# Reshaping a nanobody against ribosome hibernation promoting factor

The target is bacterial ribosome hibernation promoting factor.

Target sequence: MNIAITFRQMDATEAVKGYATDKITKLQKFLRQPMQTQVTVSCQNREHTVEVDLHSGTQRFHAHEASDDMYASIDKVVDKLERQIRAHKDNKKGAERASERLLTPTEDD

Starting nanobody, numbered sequentially: QVQLQESGGGLVQAGGSLRLSCAASGSISRPNAMGWYRQAPGKQREFVAISPSTGTKYAGSVKGRFTISRDNAKNTVYLQMNSLEPEDTAVYYCNVDWRGSDYWGQGTQVTVSA

The predicted pose of the binder on its target:
Amino acid sequence: MNIAITFRQMDATEAVKGYATDKITKLQKFLRQPMQTQVTVSCQNREHTVEVDLHSGTQRFHAHEASDDMYASIDKVVDKLERQIRAHKDNKKGAERASERLLTPTEDD
Amino acid sequence: QVQLQESGGGLVQAGGSLRLSCAASGSISRPNAMGWYRQAPGKQREFVAISPSTGTKYAGSVKGRFTISRDNAKNTVYLQMNSLEPEDTAVYYCNVDWRGSDYWGQGTQVTVSA
Repeated sequence: MNIAITFRQMDATEAVKGYATDKITKLQKFLRQPMQTQVTVSCQNREHTVEVDLHSGTQRFHAHEASDDMYASIDKVVDKLERQIRAHKDNKKGAERASERLLTPTEDD
Repeated sequence: QVQLQESGGGLVQAGGSLRLSCAASGSISRPNAMGWYRQAPGKQREFVAISPSTGTKYAGSVKGRFTISRDNAKNTVYLQMNSLEPEDTAVYYCNVDWRGSDYWGQGTQVTVSA
């Protein structure tokens, strides 16, 4: 597992790094292979933006969020990624179509 | 210009409790966040708890056992540590995020014996 955090147009703080690392690390439990994650954190005009690019094996996920609170933006982006990861698993399982052989009754109008 | 003074560390038996405090001196008004990190022997410093402007956030390993609080009038942050385990043994560091800058205390040793 590897998490790289880059700060753009703002000073790096240990509080944000530690918080982001803790929250993002928890996504690993939904992934079978070690994740590699690039996080970009920025602040412009009081808007705190977090962008995450996450790789696990052949899977790739991307999300970004912004708000007036950096910790809230981190929470939101992690929730969005979790939903993407869970939806990806469901789509693979839901793609099988059991032989929904439908009886072909005589349709008359 | 900002000085942080930590206190409350020490030796405690497993299952016990300690309360850490950290007072920030200087001309601080309304820090962005105050929090606690720790570093165990042979490990990197890790996040424990933070009190941003709203709410409180915890590392998963301490949630439900540790409680962070702060007194904005005194620029002081507290960490109540309950149900301590030997794995909590570390030097605990206070962190203040004020106007986008990190400020750090010297650290206080917490040792939890089996």

All structures and binding effects described here are computed predictions, and none has been measured.

## CDR2 and the neighboring loops

Round 1. What happens with K57N and A59V, both in CDR2?

Result: Predicted affinity decreases, and the start remains the current lead. The binder's Lys57 lies against target Tyr19 and Tyr71 and forms a salt bridge with Asp75, while Ala59 only grazes target Asp22. Neutral asparagine cannot keep that bridge, but the variant has no reliable pose to show which swap matters.

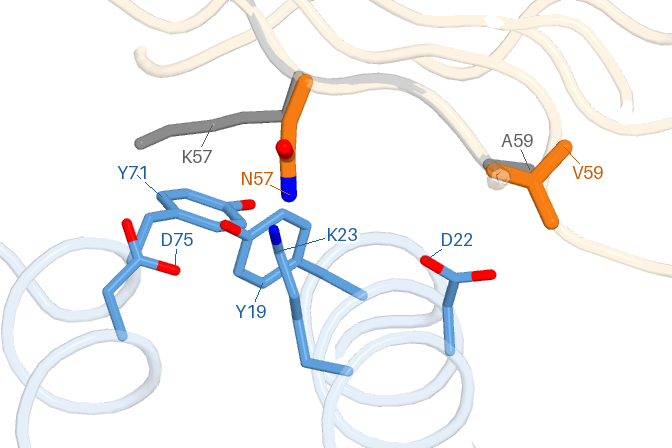
K57N and A59V near Tyr19, Asp22, Tyr71 and Asp75, with old side chains gray, new ones orange and target residues blue. Dashes in these pictures mark polar contacts in a single prediction; some don't hold up in repeat predictions, and the text doesn't count them.

Round 2. How does A33D in CDR1 fare alongside Y58T in CDR2?

Result: This pair is predicted to bind much worse. Ala33 brushes target Tyr71, and Tyr58 has no consistent partner. A charge beside the aromatic ring may be costly, though the variant cannot be placed with confidence.

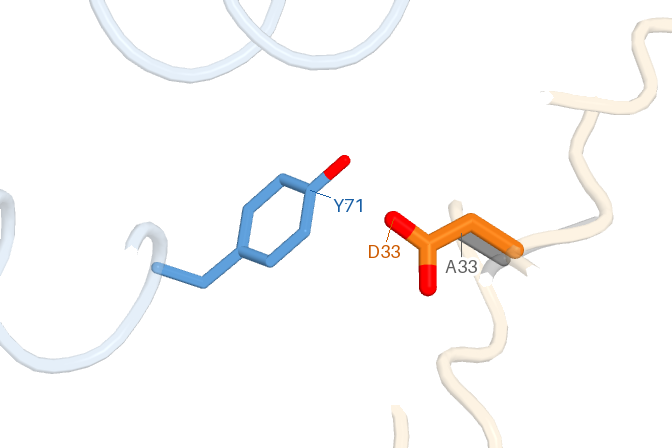
A33D beside target Tyr71.

Round 3. What about I50L in CDR2 with D102N in CDR3?

Result: Predicted affinity falls. Ile50 rests on target Tyr19 and Tyr71; Asp102 meets target Thr13 and hydrogen-bonds to the Glu14 backbone. Aspartate suits the exposed backbone amides at the start of a helix, so losing its charge could hurt. The new pose is uncertain.

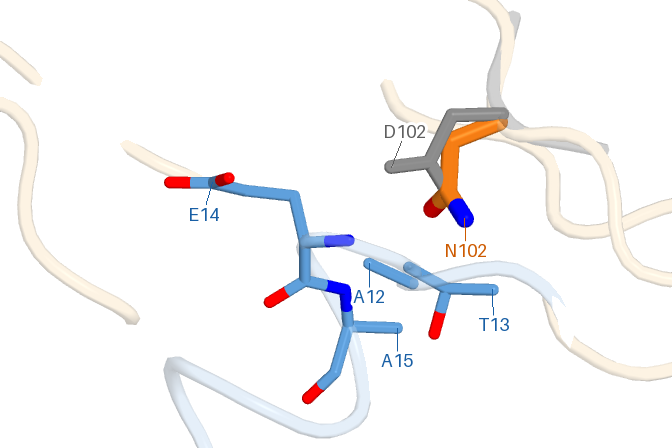
D102N near target Thr13, Glu14 and Ala15.

## CDR3 and the start of the target helix

Round 4. What follows from D97L and D102Q?

Result: Predicted affinity drops sharply, and no dependable pose emerges. Asp97, in faint contact with target Tyr71, becomes hydrophobic. Glutamine puts a longer, neutral group where Asp102 bonds to the target backbone, and may fit there poorly.

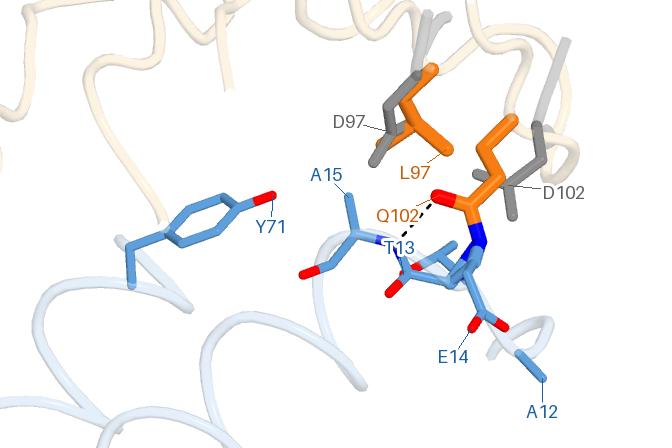
D97L and D102Q with target Thr13, Glu14, Ala15 and Tyr71.

Round 5. How do D97Y and G100Y affect binding?

Result: The variant is predicted to bind worse. Asp97 only skims target Tyr71, as Gly100 does target Asp11 and Thr13. Two large rings might crowd the loop, but their placement is unresolved.

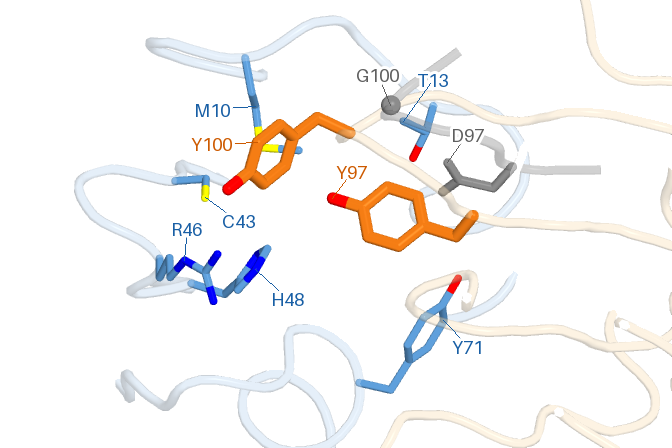
D97Y and G100Y with target Thr13, Cys43, His48 and Tyr71.

Round 6. And D97Y with D102E?

Result: There is a large decrease in predicted affinity, again without a trustworthy pose. Glutamate keeps the charge of Asp102 but adds a carbon. Reach may matter for the bond to target Glu14, although the tyrosine could equally be responsible.

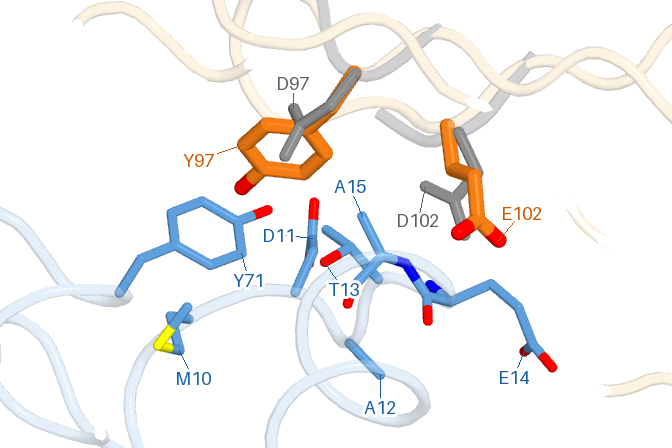
D97Y and D102E near target Thr13, Glu14 and Tyr71.

## CDR2 and CDR3 along the helix face

Round 7. What do K57T and Y58L do in CDR2?

Result: Predicted affinity increases greatly, and this variant becomes the current lead. Thr57 gives up the lysine's contacts with target Tyr71 and Asp75, instead nestling against Tyr19, Asp22 and Lys23 and hydrogen-bonding to Asp22 and Lys26. Where Tyr58 had no steady partner, the Leu58 backbone also bonds to target Lys26.

Elsewhere, the binder's Pro52 gains contact with target Tyr19 and Asp97 with Ala15, while framework Tyr37 lets go of Ala15 and Phe47 of Tyr19. The binder appears to reseat, perhaps because a short hydroxyl side chain lets CDR2 approach the helix. The credit belongs to the pair.

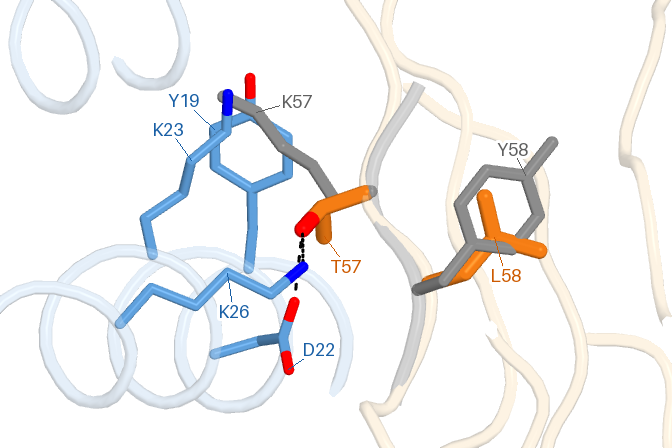
K57T and Y58L with target Tyr19, Asp22, Lys23 and Lys26.

Round 8. How do D97T and S101T, both in CDR3, compare with the current lead?

Result: They are predicted to bind far worse. Asp97 now sits against target Ala15 and Tyr71 and hydrogen-bonds to the latter, while Ser101 just reaches target Thr13. Threonine may not reproduce the aspartate's bond, but no reliable pose confirms this.

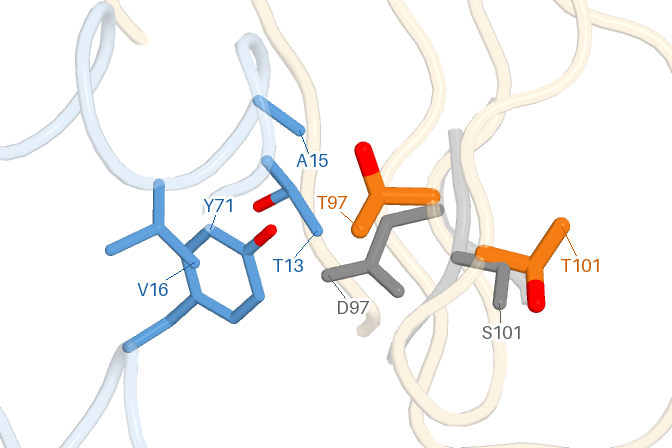
D97T and S101T near target Thr13, Ala15 and Tyr71.

Round 9. What comes of G55F in CDR2 and S101L in CDR3?

Result: Predicted affinity decreases steeply. Gly55 grazes target Tyr19, whereas Phe55 finds no lasting partner. Leu101 stays peripheral, like the serine, brushing target Asp11 and Thr13. Meanwhile Thr57 loses its bonds to target Asp22 and Lys26 and its contact with Lys23, suggesting that the added bulk unsettles CDR2.

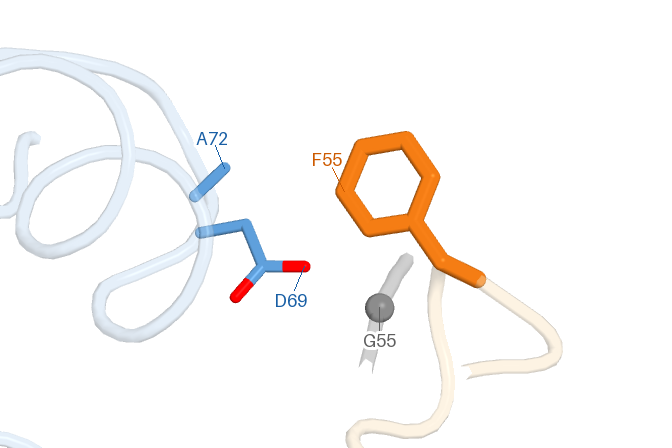
G55F with target Asp69 and Ala72.

## Around the target's Tyr19 and Tyr71

Round 10. What is the effect of P52W in CDR2 with S101I in CDR3?

Result: Much worse binding is predicted. Compact Pro52 fits against target Tyr19 and Tyr71, where tryptophan may be too large. Isoleucine adds bulk at a serine that hardly meets target Thr13. Neither can be positioned reliably.

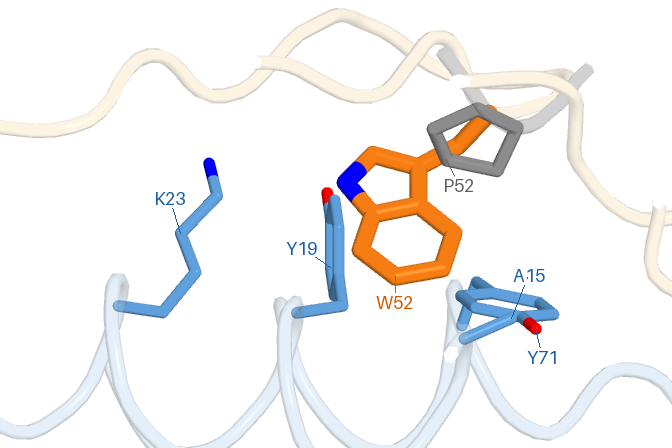
P52W near target Tyr19 and Tyr71.

Round 11. How about P52R and L58M in CDR2?

Result: Predicted affinity falls a long way, and the pose is uncertain. Arginine replaces the rigid ring beside the target tyrosines with a flexible, charged chain. Methionine could in principle keep the backbone bond to target Lys26, so suspicion leans toward the proline swap.

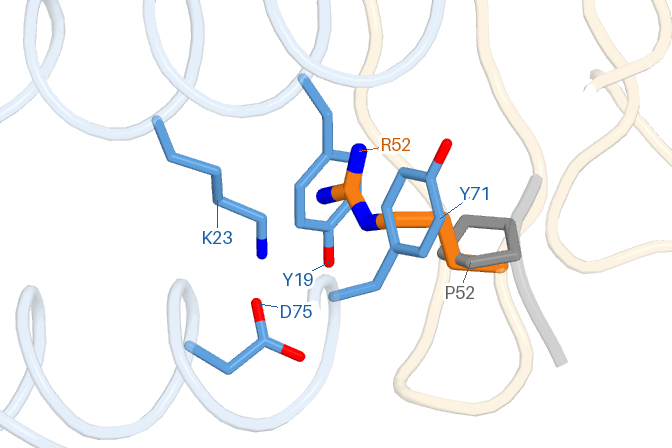
P52R near target Tyr19, Tyr71 and Asp75.

Round 12. What does P52L do together with N95D in CDR3?

Result: This variant is predicted to bind far worse and has no settled pose. Leucine is hydrophobic but lacks proline's backbone constraint. Asn95 lightly meets target Glu14 and Ala15, so aspartate there might also be repelled by the glutamate.

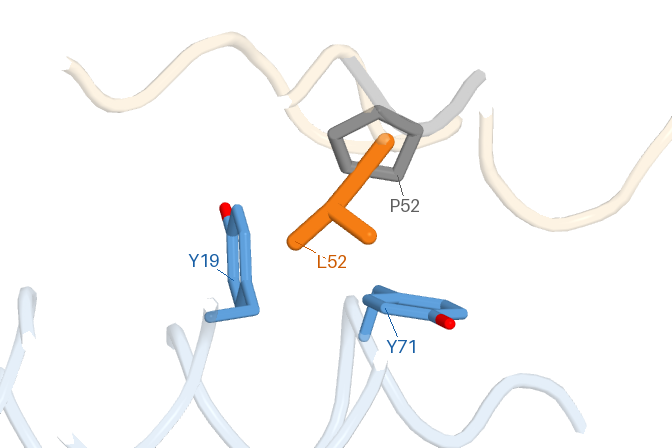
P52L beside target Tyr19 and Tyr71.

Round 13. What happens with N32G in CDR1 and D97Y in CDR3?

Result: A large loss of affinity is predicted. Asn32 only brushes target Tyr71, but Asp97 hydrogen-bonds to it. Tyrosine removes that carboxylate and glycine may loosen CDR1; with the pose uncertain, both explanations are tentative.

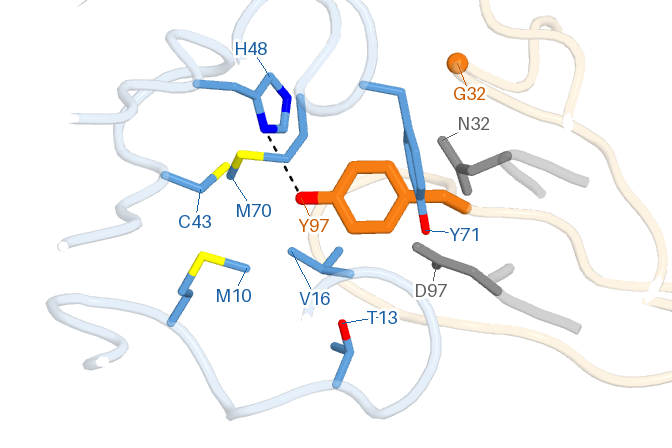
N32G and D97Y with target Thr13, Val16 and Tyr71.

Round 14. How does I50L in CDR2 fare with G100L in CDR3?

Result: Predicted affinity increases, and both swaps enter the current lead. Leu50 keeps the isoleucine's contacts with target Ala15 and Tyr19 and adds Tyr71. Where Gly100 skimmed target Asp11 and Thr13, Leu100 reaches strand residues Cys43 and His48. Extra nonpolar packing plausibly helps. I50L also appears in round 3, so its partner swap or the surrounding design evidently matters.

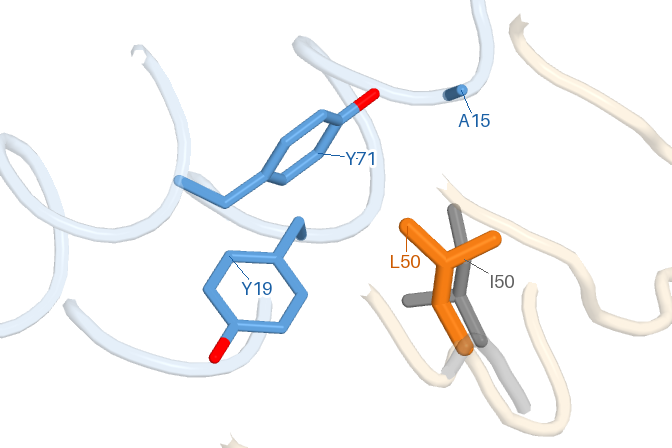
I50L with target Ala15, Tyr19 and Tyr71.

## CDR2 and the polar rim

Round 15. What do S53R and T56A change in CDR2?

Result: The pair is predicted to bind better and is carried into the current lead. Ser53 has no regular partner, whereas Arg53 just reaches target Asp69. Ala56 grazes target Tyr19 and Lys23, as the threonine does. Charge attraction may contribute, but these faint contacts explain little.

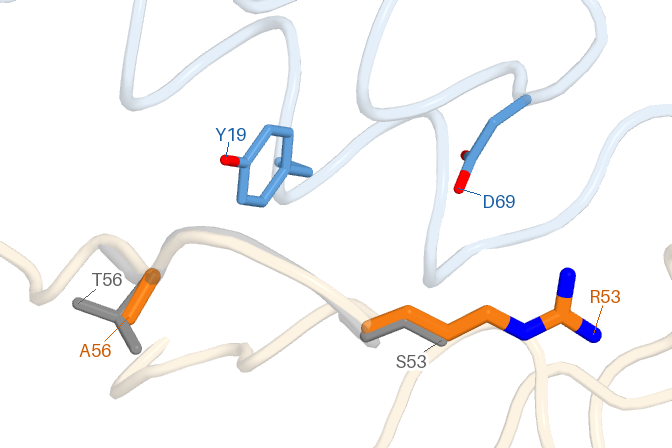
S53R and T56A with target Tyr19 and Asp69.

Round 16. What about P52I and L58E in the same loop?

Result: Predicted affinity decreases markedly. Ile52 keeps both target tyrosine contacts and Glu58 keeps the backbone bond to target Lys26; only Thr57's contact with target Lys23 disappears. That hardly accounts for the drop, though proline's hold on loop shape may matter.

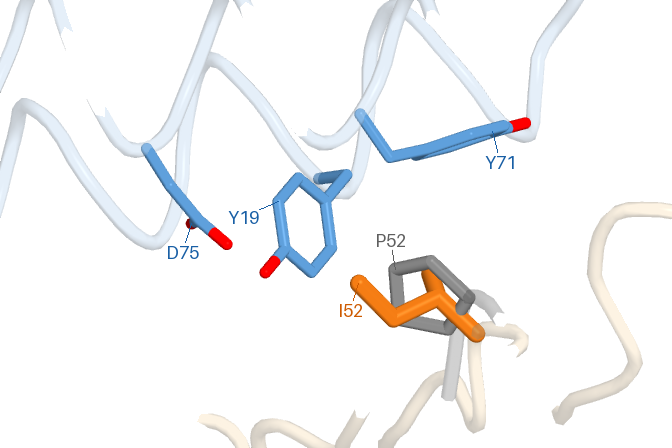
P52I near target Tyr19, Tyr71 and Asp75.

Round 17. How do T57V and A59R affect binding?

Result: The variant is predicted to bind worse. Valine has threonine's shape without its hydroxyl: it still meets target Tyr19 and Lys23, but loses contact with Asp22 and both hydrogen bonds. Arg59, like the alanine, only grazes target Asp22. The missing hydroxyl is the likelier cause.

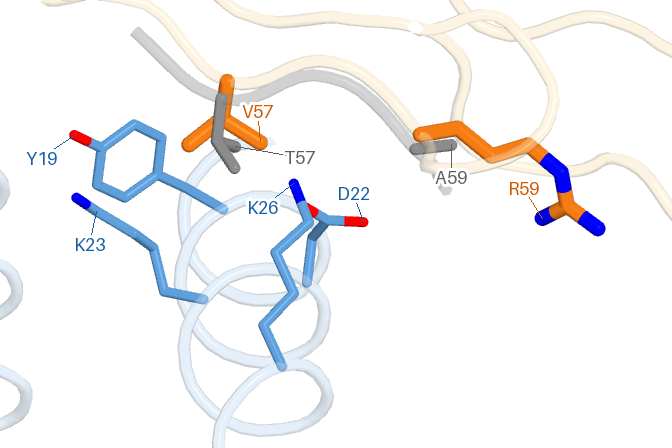
T57V and A59R with target Tyr19, Asp22, Lys23 and Lys26.

Round 18. What follows from T57V with D102K in CDR3?

Result: Predicted affinity plunges, and no reliable pose is found. Besides removing the hydroxyl, this pair reverses the charge of Asp102, which bonds to the backbone of target Glu14 and Ala15. Lysine's side chain cannot accept those bonds, which may explain the larger loss than in round 17.

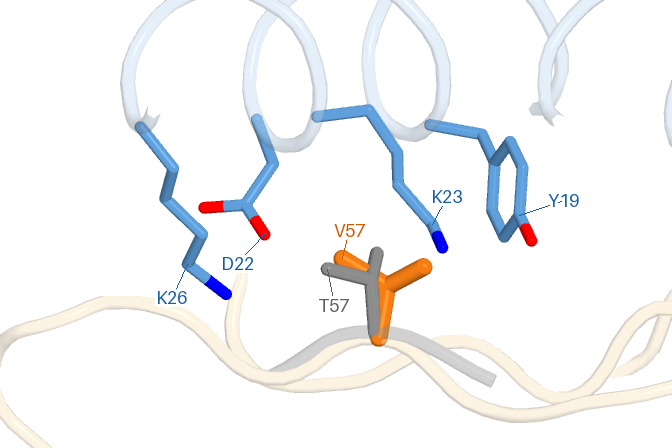
T57V near target Tyr19, Asp22, Lys23 and Lys26.

## What the target asks of a binder

The best design comes from round 15 and carries I50L, S53R, T56A, K57T, Y58L and G100L. It has a confidently modelled interface and is predicted to bind far better than the start.

Final sequence: QVQLQESGGGLVQAGGSLRLSCAASGSISRPNAMGWYRQAPGKQREFVALSPRTGATLAGSVKGRFTISRDNAKNTVYLQMNSLEPEDTAVYYCNVDWRLSDYWGQGTQVTVSA

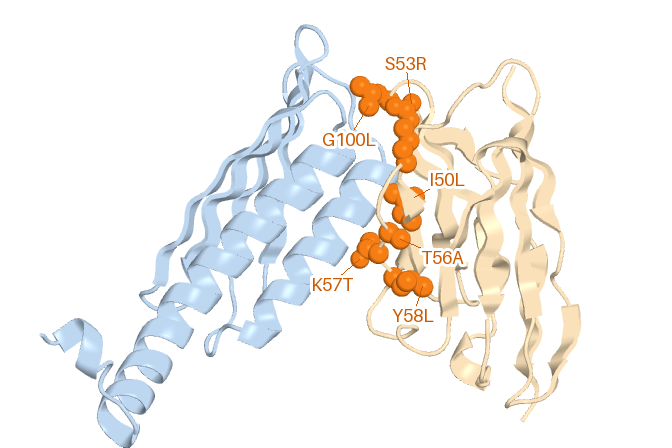
The final complex, with the target pale blue, the binder pale orange and side chains that differ from the start as orange spheres.

The predictions favor compact nonpolar side chains around target Tyr19 and Tyr71, supplied by the binder's Leu50, Pro52 and Ala33, with Leu100 extending to target Cys43 and His48. Framework Tyr37 and Trp104 rest on target Glu14, and Phe47 on Gly18 and Asp22.

They also favor short polar anchors. Thr57 offers a hydroxyl toward target Asp22 and Lys26, supported by the Leu58 backbone. Asp97 bonds to target Tyr71, and Asp102 to the backbone at the start of the helix.

Because swaps come in pairs, individual effects remain inferences. With that caution, the predictions argue against replacing Pro52, Asp97 or Asp102, removing the hydroxyl at 57, or adding bulk at 55 and 101.